# Antibody recognition of a Lacticaseibacillus DUF2922 protein

The target is a DUF2922 domain-containing protein from Lacticaseibacillus.

Target sequence: MRSLSLTFKTAANKTKTLRLSAYSGDLTPDVAQKFMTALIDADQFYRDGVKQYATPVSARMIDTTSQDIWTADATA

Starting antibody Fv: VH: QVQLQQPGAELVKPGASVKLSCKASGYTSTIYFIHWVKQRPGRGLEWIGRIVTVEGATKYNEKFKSKATLTVDKPSSTAYMQLSSLTSEDSAVYYCAREPAFTPFRLEYWGQGTTVTVSS VL: QAVVTQESALTTSPGETVTLTCRSSTGAVTTSNNANWVQEKPDHLFTGLIGGTSNRVPGVPARFSGSLIGNKAALTITGAQTEDEAIYFCALSYKSTWVFGGGTKLTVL

A model of the two together, with the target as the first chain:
């Protein structure tokens, strides 16, 4: 399963991460930055007066794989 | 097939507001931008603004900032544009267009447009 | 305020190669302007062709290609067909905003 993890700094220099599920294909830096810039430039996301998407930090593709070692057979 | 469904026409009075809809279907992704574009005869195309379906982040053309308000309803996959304080200058065809969030900037699919007529 | 300029009209013939251009009043067009090309056919039928300068929209025929030529964005139709008769708009981005050109009417005789 693939997910995209987008990390920002808030205006208070705290870490803010947005995780987006299930994306196929490879992302280029320019495309990832396109989406992150849209959130920053909106200037609409504040918590207790602190801008939440202030500085872009990273975009990370996370691949999770599972291998079943054993599963119960449903043939009852 | 990705489709953007818009109502064909809206007839409205000066000074009123109208809320235009753009219903999306046939998507493989739920994360995209909806752009809104105005077309008047002989005036070409004017970009009004865009909204992304995640977080609802917007960006507006400064010319339309006090005229248009963009929203999205995620459960119905419908984007909206409200036009306020209508005048005859707002009579136009208004299109929505889809740009995927995670591809190079591409205005891929367009709605058929809604014709807004402002008439006293 | 940026102005985007296109040829008002061009004529070509089936099988020929034609190039439409898109100029910015602010200077040379670069990849940061994310040039888009959109086709308008009768009854307000708009179809995206190219975005991000050269990235073809899925399903668009390979005869359509986008590039930068000199200081302009360009749409090249290699082997034009009669169904390519349409109005072609370019759009350039400037700091997350967009400006459309006036459109080029392409006639295929």

All structures and effects on binding described here are computational predictions, not measurements.

## The CDR-H3 tip

The first mutant is H:p.Phe102Val (H: and L: mark the antibody's heavy and light chains, target residues have no prefix, and each chain is numbered sequentially). The starting design has no reliable pose, so the partners of H:Phe102 are unknown. The edit is predicted to diminish binding and is dropped. This mutant cannot be placed either, leaving the cause open.

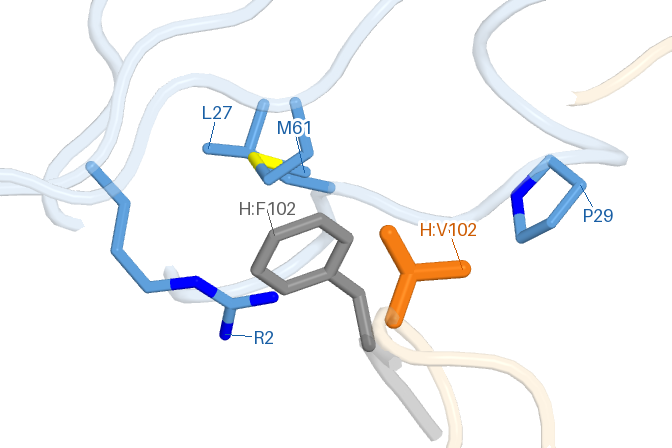
H:p.Phe102Val, with the old binder laid onto the new pose: old side chain gray, new one orange, and target Arg2, Leu27, Pro29 and Met61 blue. The close-ups each come from a single predicted structure, whose polar contacts are dashed; only those that persist from model to model count as bonds in the text.

H:p.Thr103Gly changes the neighboring threonine, whose contacts are equally uncertain. It is predicted to stabilize the complex, and this mutant becomes the working design. A defined pose emerges, with the H:Gly103 backbone hydrogen-bonded to Lys34. Glycine may permit a turn that the branched threonine hinders.

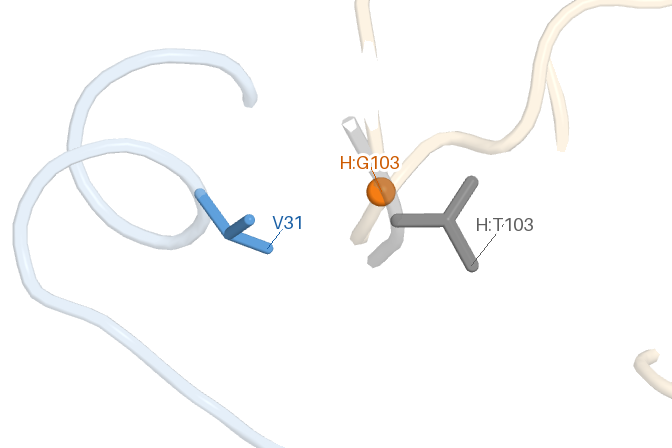
H:p.Thr103Gly beside target Val31.

## CDR-H2 and CDR-H3 at the nonpolar surfaces

H:p.Ala57Met enlarges a CDR-H2 alanine that rests against Leu39 and Phe45. The change is predicted to destabilize the complex, so alanine stays. The pose becomes uncertain again, perhaps because the site lacks room for a long side chain.

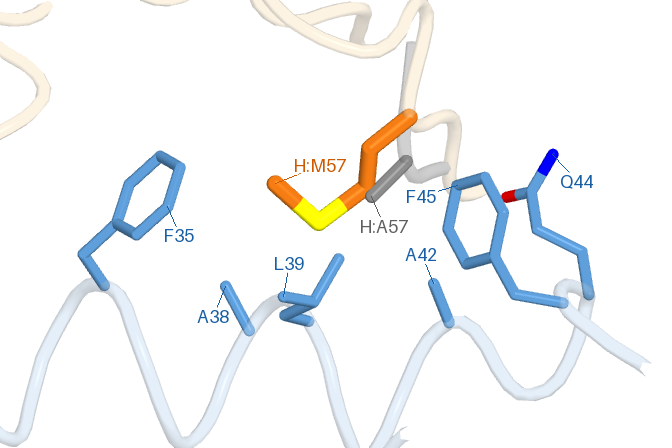
H:p.Ala57Met among target Phe35, Ala38, Leu39, Ala42, Gln44 and Phe45.

In the working design, H:Phe102 lies against Leu4, Leu20, Tyr23, Leu27, Val31 and Phe35. H:p.Phe102Met is predicted to leave binding essentially unchanged and is not kept. Methionine retains Leu4, Tyr23, Val31 and Phe35, while a backbone hydrogen bond from H:Gly56 to Gln44 disappears. This patch apparently does not require an aromatic ring.

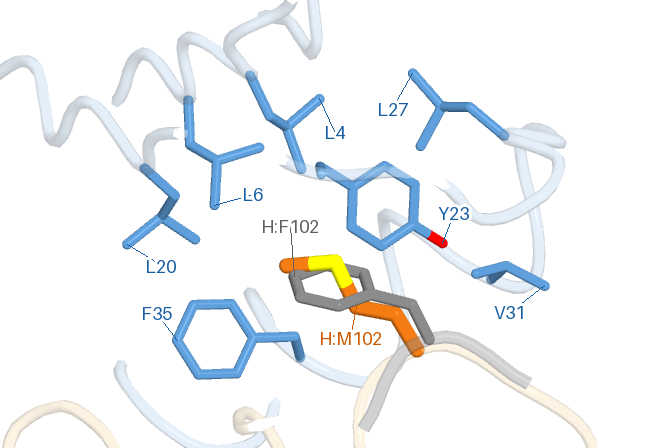
H:p.Phe102Met with target Leu4, Leu20, Tyr23, Leu27, Val31 and Phe35.

H:p.Phe102Glu offers the same nonpolar patch a charged residue. Predicted binding is about the same, and phenylalanine remains. Glutamate touches only Val31. Elsewhere, H:Thr30 gains hydrogen bonds to Ser24, H:Ile31 trades Leu20 for Tyr23, and H:Glu55 loses Phe45 and Tyr53. A shifted pose may compensate for the lost packing.

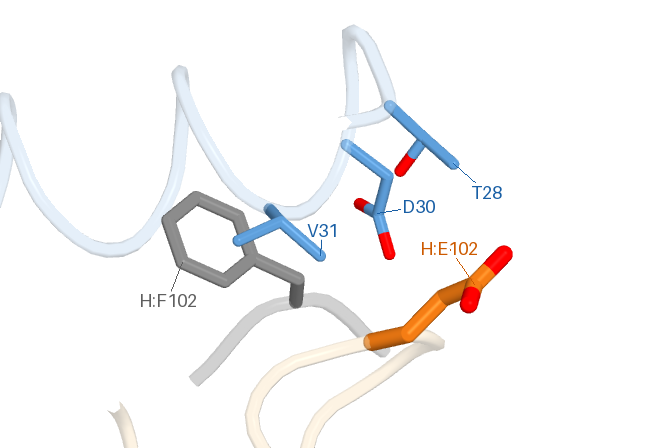
H:p.Phe102Glu near target Thr28, Asp30 and Val31, with the old binder laid onto the new pose.

H:p.Glu55Met replaces a CDR-H2 glutamate that contacts Leu18, Leu39 and Phe45 and hydrogen-bonds to Tyr53. The edit is predicted to boost binding and is carried forward. Methionine keeps those nonpolar partners and now packs against Tyr53. Burying a carboxylate means stripping away its water, and avoiding that cost probably outweighs the lost hydrogen bond.

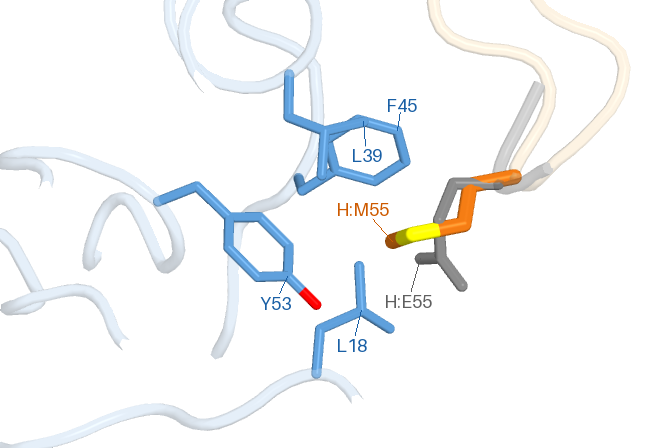
H:p.Glu55Met among target Leu18, Leu39, Phe45 and Tyr53.

With H:p.Ala57Glu, an acid replaces the methyl group facing Leu39 and Phe45. This is predicted to destabilize the complex severely, and the edit is discarded. No dependable pose remains. Glutamate plausibly combines the crowding suspected for methionine with a charge that nonpolar neighbors cannot satisfy.

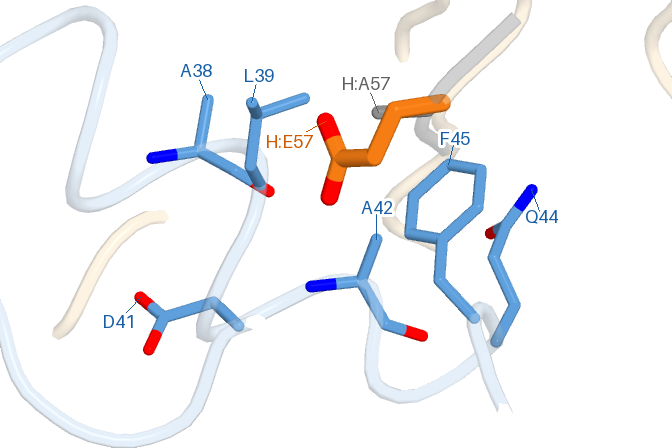
H:p.Ala57Glu laid onto the earlier design's pose, near target Ala38, Leu39, Asp41, Ala42, Gln44 and Phe45.

## Around the helix bearing Lys34 and Phe35

H:p.Phe33Ser + H:p.Pro100Leu alters a CDR-H1 ring lying on Lys34 and Ala38, and a CDR-H3 proline whose backbone hydrogen-bonds to Lys34. Together they are predicted to diminish binding, and neither is kept. H:Leu100 preserves the bond and H:Ala101 gains Phe35, but H:Ser33 has no lasting target contact. Loss of the ring's packing or of proline's rigidity could be responsible.

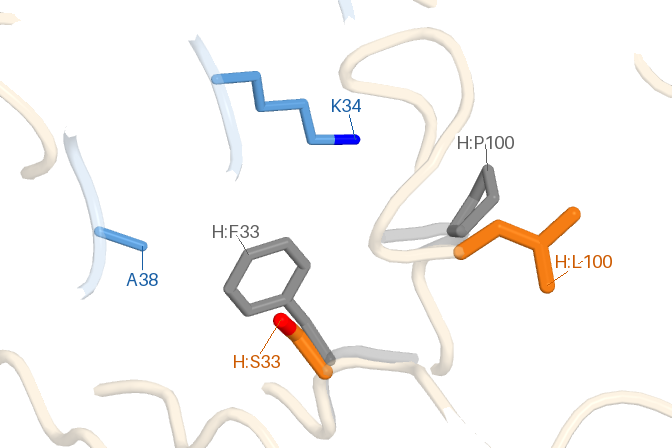
H:p.Phe33Ser + H:p.Pro100Leu with target Lys34 and Ala38.

H:p.Phe102Asp + H:p.Gly103Ser changes both the ring on the patch around Tyr23 and the glycine bonded to Lys34. The pair is predicted to destabilize the complex and is set aside. Aspartate only grazes Asp26 and Val31. Serine keeps the backbone bond to Lys34, but H:Pro104 loses its own. New packing by H:Ile31 on Tyr23, H:Arg50 on Ala38 and H:Val54 on Leu20 seems insufficient to offset a disturbed loop tip.

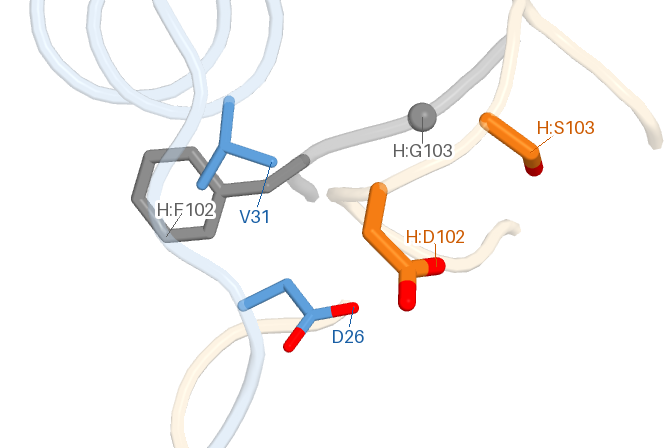
H:p.Phe102Asp + H:p.Gly103Ser near target Asp26 and Val31, with the old binder laid onto the new pose.

In H:p.Ile31Thr + H:p.Met55Asp, the outgoing CDR-H1 isoleucine touches Phe35, and the methionine touches Leu18, Leu39, Phe45 and Tyr53. This mutant is predicted to diminish binding sharply, so the working design stands. Threonine still meets Phe35, whereas aspartate retains only Phe45. H:Ala57 loses Leu39, although H:Phe33 gains Phe35 and H:Arg50 engages Ala38. A short acid in a nonpolar site is the likelier cause, but the edits are not separated.

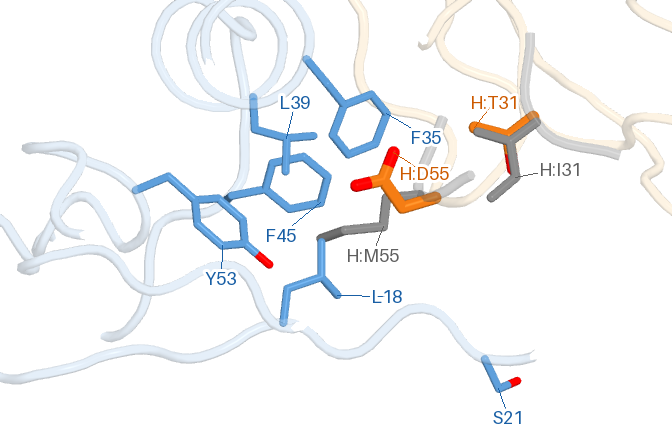
H:p.Ile31Thr + H:p.Met55Asp with target Leu18, Ser21, Phe35, Leu39, Phe45 and Tyr53.

H:p.Val52Tyr + H:p.Gly103Leu enlarges a CDR-H2 valine that touches Phe35 and the glycine whose backbone bonds to Lys34. The combination is predicted to destabilize the complex greatly and is rejected. The antibody can no longer be placed reliably. Tyrosine may crowd the helix, leucine may distort the loop, or both.

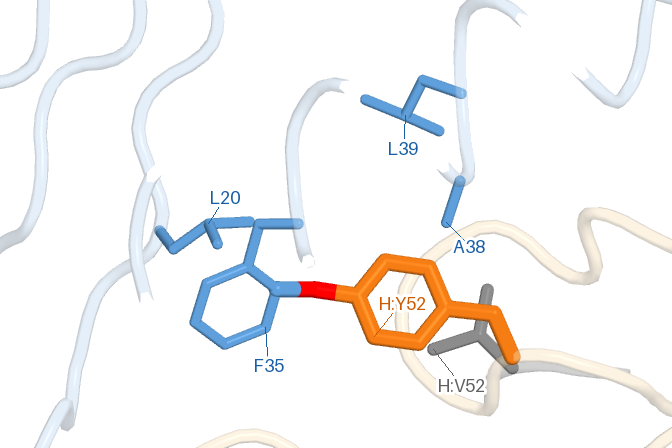
H:p.Val52Tyr beside target Leu20, Phe35, Ala38 and Leu39.

H:p.Phe102Leu + L:p.Ser96Leu replaces the ring on the Tyr23 patch and a CDR-L3 serine hydrogen-bonded to Asp41. Predicted to boost binding, both edits enter the working design. H:Leu102 fits against Leu4, Tyr23, Leu27 and Phe35 and adds a backbone hydrogen bond to Tyr23, while L:Leu96 lies on Lys34 and Thr37. H:Ala101 also gains Phe35, and H:Phe105 gains Asp30. CDR-H3 seems to seat more closely, though this mutant alone cannot apportion the credit.

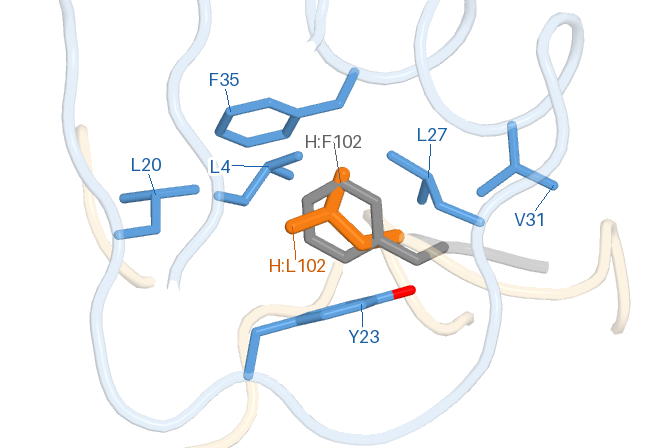
H:p.Phe102Leu among target Leu4, Leu20, Tyr23, Leu27, Val31 and Phe35.

## Side-chain size along CDR-H2

H:p.Val54Leu lengthens a side chain that rests on Phe35. It is predicted to stabilize the complex and is retained. Leucine leaves Phe35 and merely brushes Leu20, so the contacts do not explain the gain.

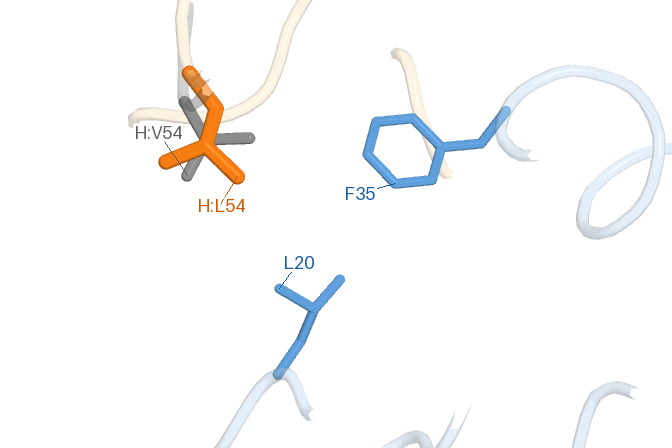
H:p.Val54Leu near target Leu20 and Phe35.

H:p.Ala57Met + L:p.Asn34Asp changes the alanine on Leu39 and Phe45, along with a CDR-L1 asparagine that has no persistent target contact. The edits are predicted to diminish binding greatly and are dropped. Methionine now reaches Phe35, Ala38 and Ala42 as well, while L:Asp34 stays unengaged. L:Leu96 gains Asp41, but H:Phe105 loses Asp30 and Val31. Bulk at H:57 may pry the interface open elsewhere, consistent with the earlier methionine mutant, although the added charge could contribute.

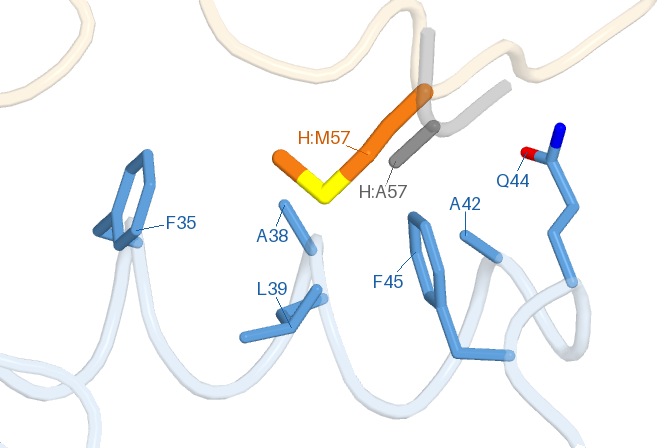
H:p.Ala57Met with target Phe35, Ala38, Leu39, Ala42, Gln44 and Phe45.

## CDR-H3 and neighboring CDR-H1

H:p.Phe105Gln puts an amide in place of a ring spanning Asp30, Val31 and Lys34. The substitution is predicted to destabilize the complex, so phenylalanine stays. Glutamine touches only Lys34, and H:Pro104 loses its backbone bond to that lysine, although L:Leu96 picks up Asp41. The ring probably both covers the helix and braces the loop.

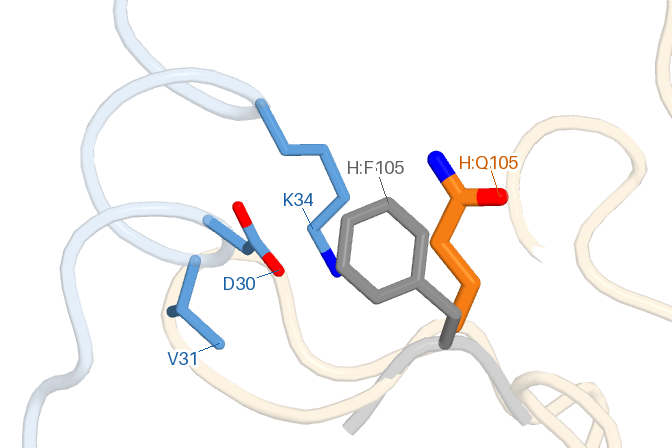
H:p.Phe105Gln beside target Asp30, Val31 and Lys34.

H:p.Leu102Phe restores the original residue where leucine contacts Leu4, Tyr23, Leu27 and Phe35. The reversal is predicted to diminish binding and is not adopted. Phenylalanine reaches Leu20 and Val31 but gives up Leu27 and the backbone bond to Tyr23. H:Val52 gains Phe35 and L:Leu96 gains Asp41, yet H:Ala101 loses Phe35 and H:Phe105 loses Asp30 and Val31. This isolates a benefit of leucine in the present background, probably a better fit of the whole loop.

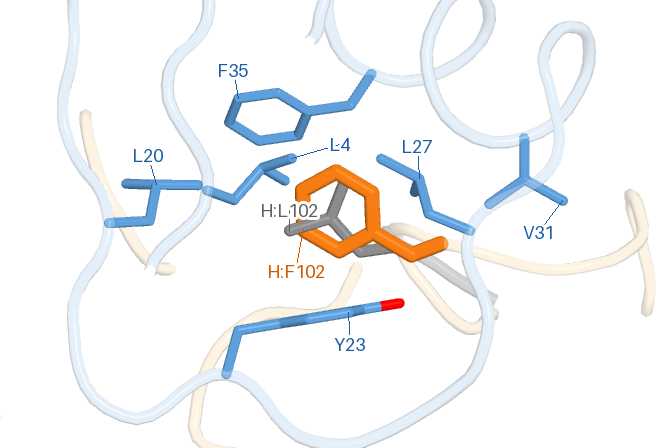
H:p.Leu102Phe among target Leu4, Leu20, Tyr23, Leu27, Val31 and Phe35.

H:p.Ile31Asn + H:p.Arg106Met replaces an isoleucine now touching Leu20 and Phe35, and a CDR-H3 arginine with no stable target partner. The pair is predicted to stabilize the complex and is kept. Asparagine retains Phe35, H:Val52 regains it, and H:Met106 makes no consistent contact. These small shifts do not clearly explain the result, and neither edit can be credited alone.

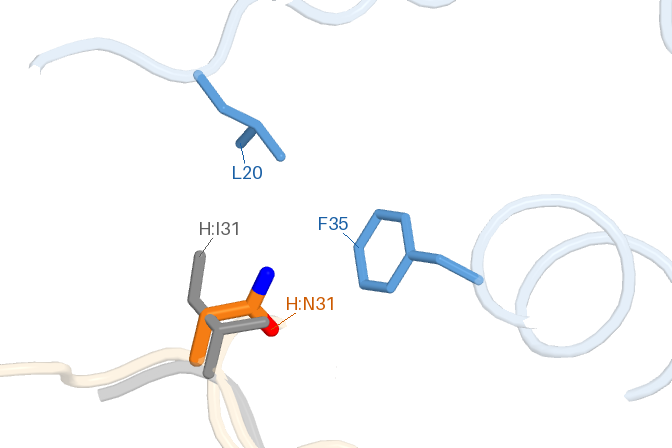
H:p.Ile31Asn near target Leu20 and Phe35.

## The interface as a whole

The best design overall carries H:p.Ile31Asn + H:p.Val54Leu + H:p.Glu55Met + H:p.Phe102Leu + H:p.Thr103Gly + H:p.Arg106Met + L:p.Ser96Leu. Together these edits are predicted to boost binding greatly over the start, with a confidently modelled interface.

Final sequences: VH: QVQLQQPGAELVKPGASVKLSCKASGYTSTNYFIHWVKQRPGRGLEWIGRIVTLMGATKYNEKFKSKATLTVDKPSSTAYMQLSSLTSEDSAVYYCAREPALGPFMLEYWGQGTTVTVSS VL: QAVVTQESALTTSPGETVTLTCRSSTGAVTTSNNANWVQEKPDHLFTGLIGGTSNRVPGVPARFSGSLIGNKAALTITGAQTEDEAIYFCALSYKLTWVFGGGTKLTVL

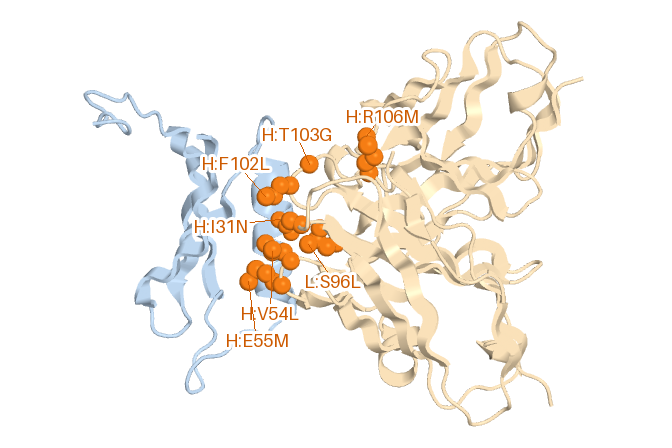
The final complex, with the target pale blue, the binder pale orange and side chains that differ from the start as orange spheres.

The predictions favor a binder that holds Lys34 with polar groups and covers the nearby nonpolar surfaces. That lysine forms a salt bridge with H:Glu99 and hydrogen bonds with the backbones of H:Pro100, H:Gly103 and H:Pro104, with glycine the preferred residue at H:103. The rings of H:Phe33 and H:Phe105 pack around it, as does L:Leu96, whose separate contribution is untested. Farther along, H:Lys59 pairs with Asp41 and H:Thr58 hydrogen-bonds to Gln44.

On the nonpolar surfaces, the predictions favor a long, uncharged side chain at H:55, where methionine meets Leu18, Leu39, Phe45 and Tyr53, and a small alanine at H:57. Position H:102 tolerates methionine and even glutamate in an earlier background, but leucine is preferred to phenylalanine in the later one. It joins H:Asn31, H:Val52 and H:Ala101 around Phe35.

The predictions disfavor bulk or an acid at H:57, acids at H:55, and glutamine in place of the H:105 ring. Paired edits also suggest caution about enlarging H:52 or H:103 and removing the H:33 ring. A side chain that touches more of the target is not necessarily favored, especially when its neighbors lose their own contacts.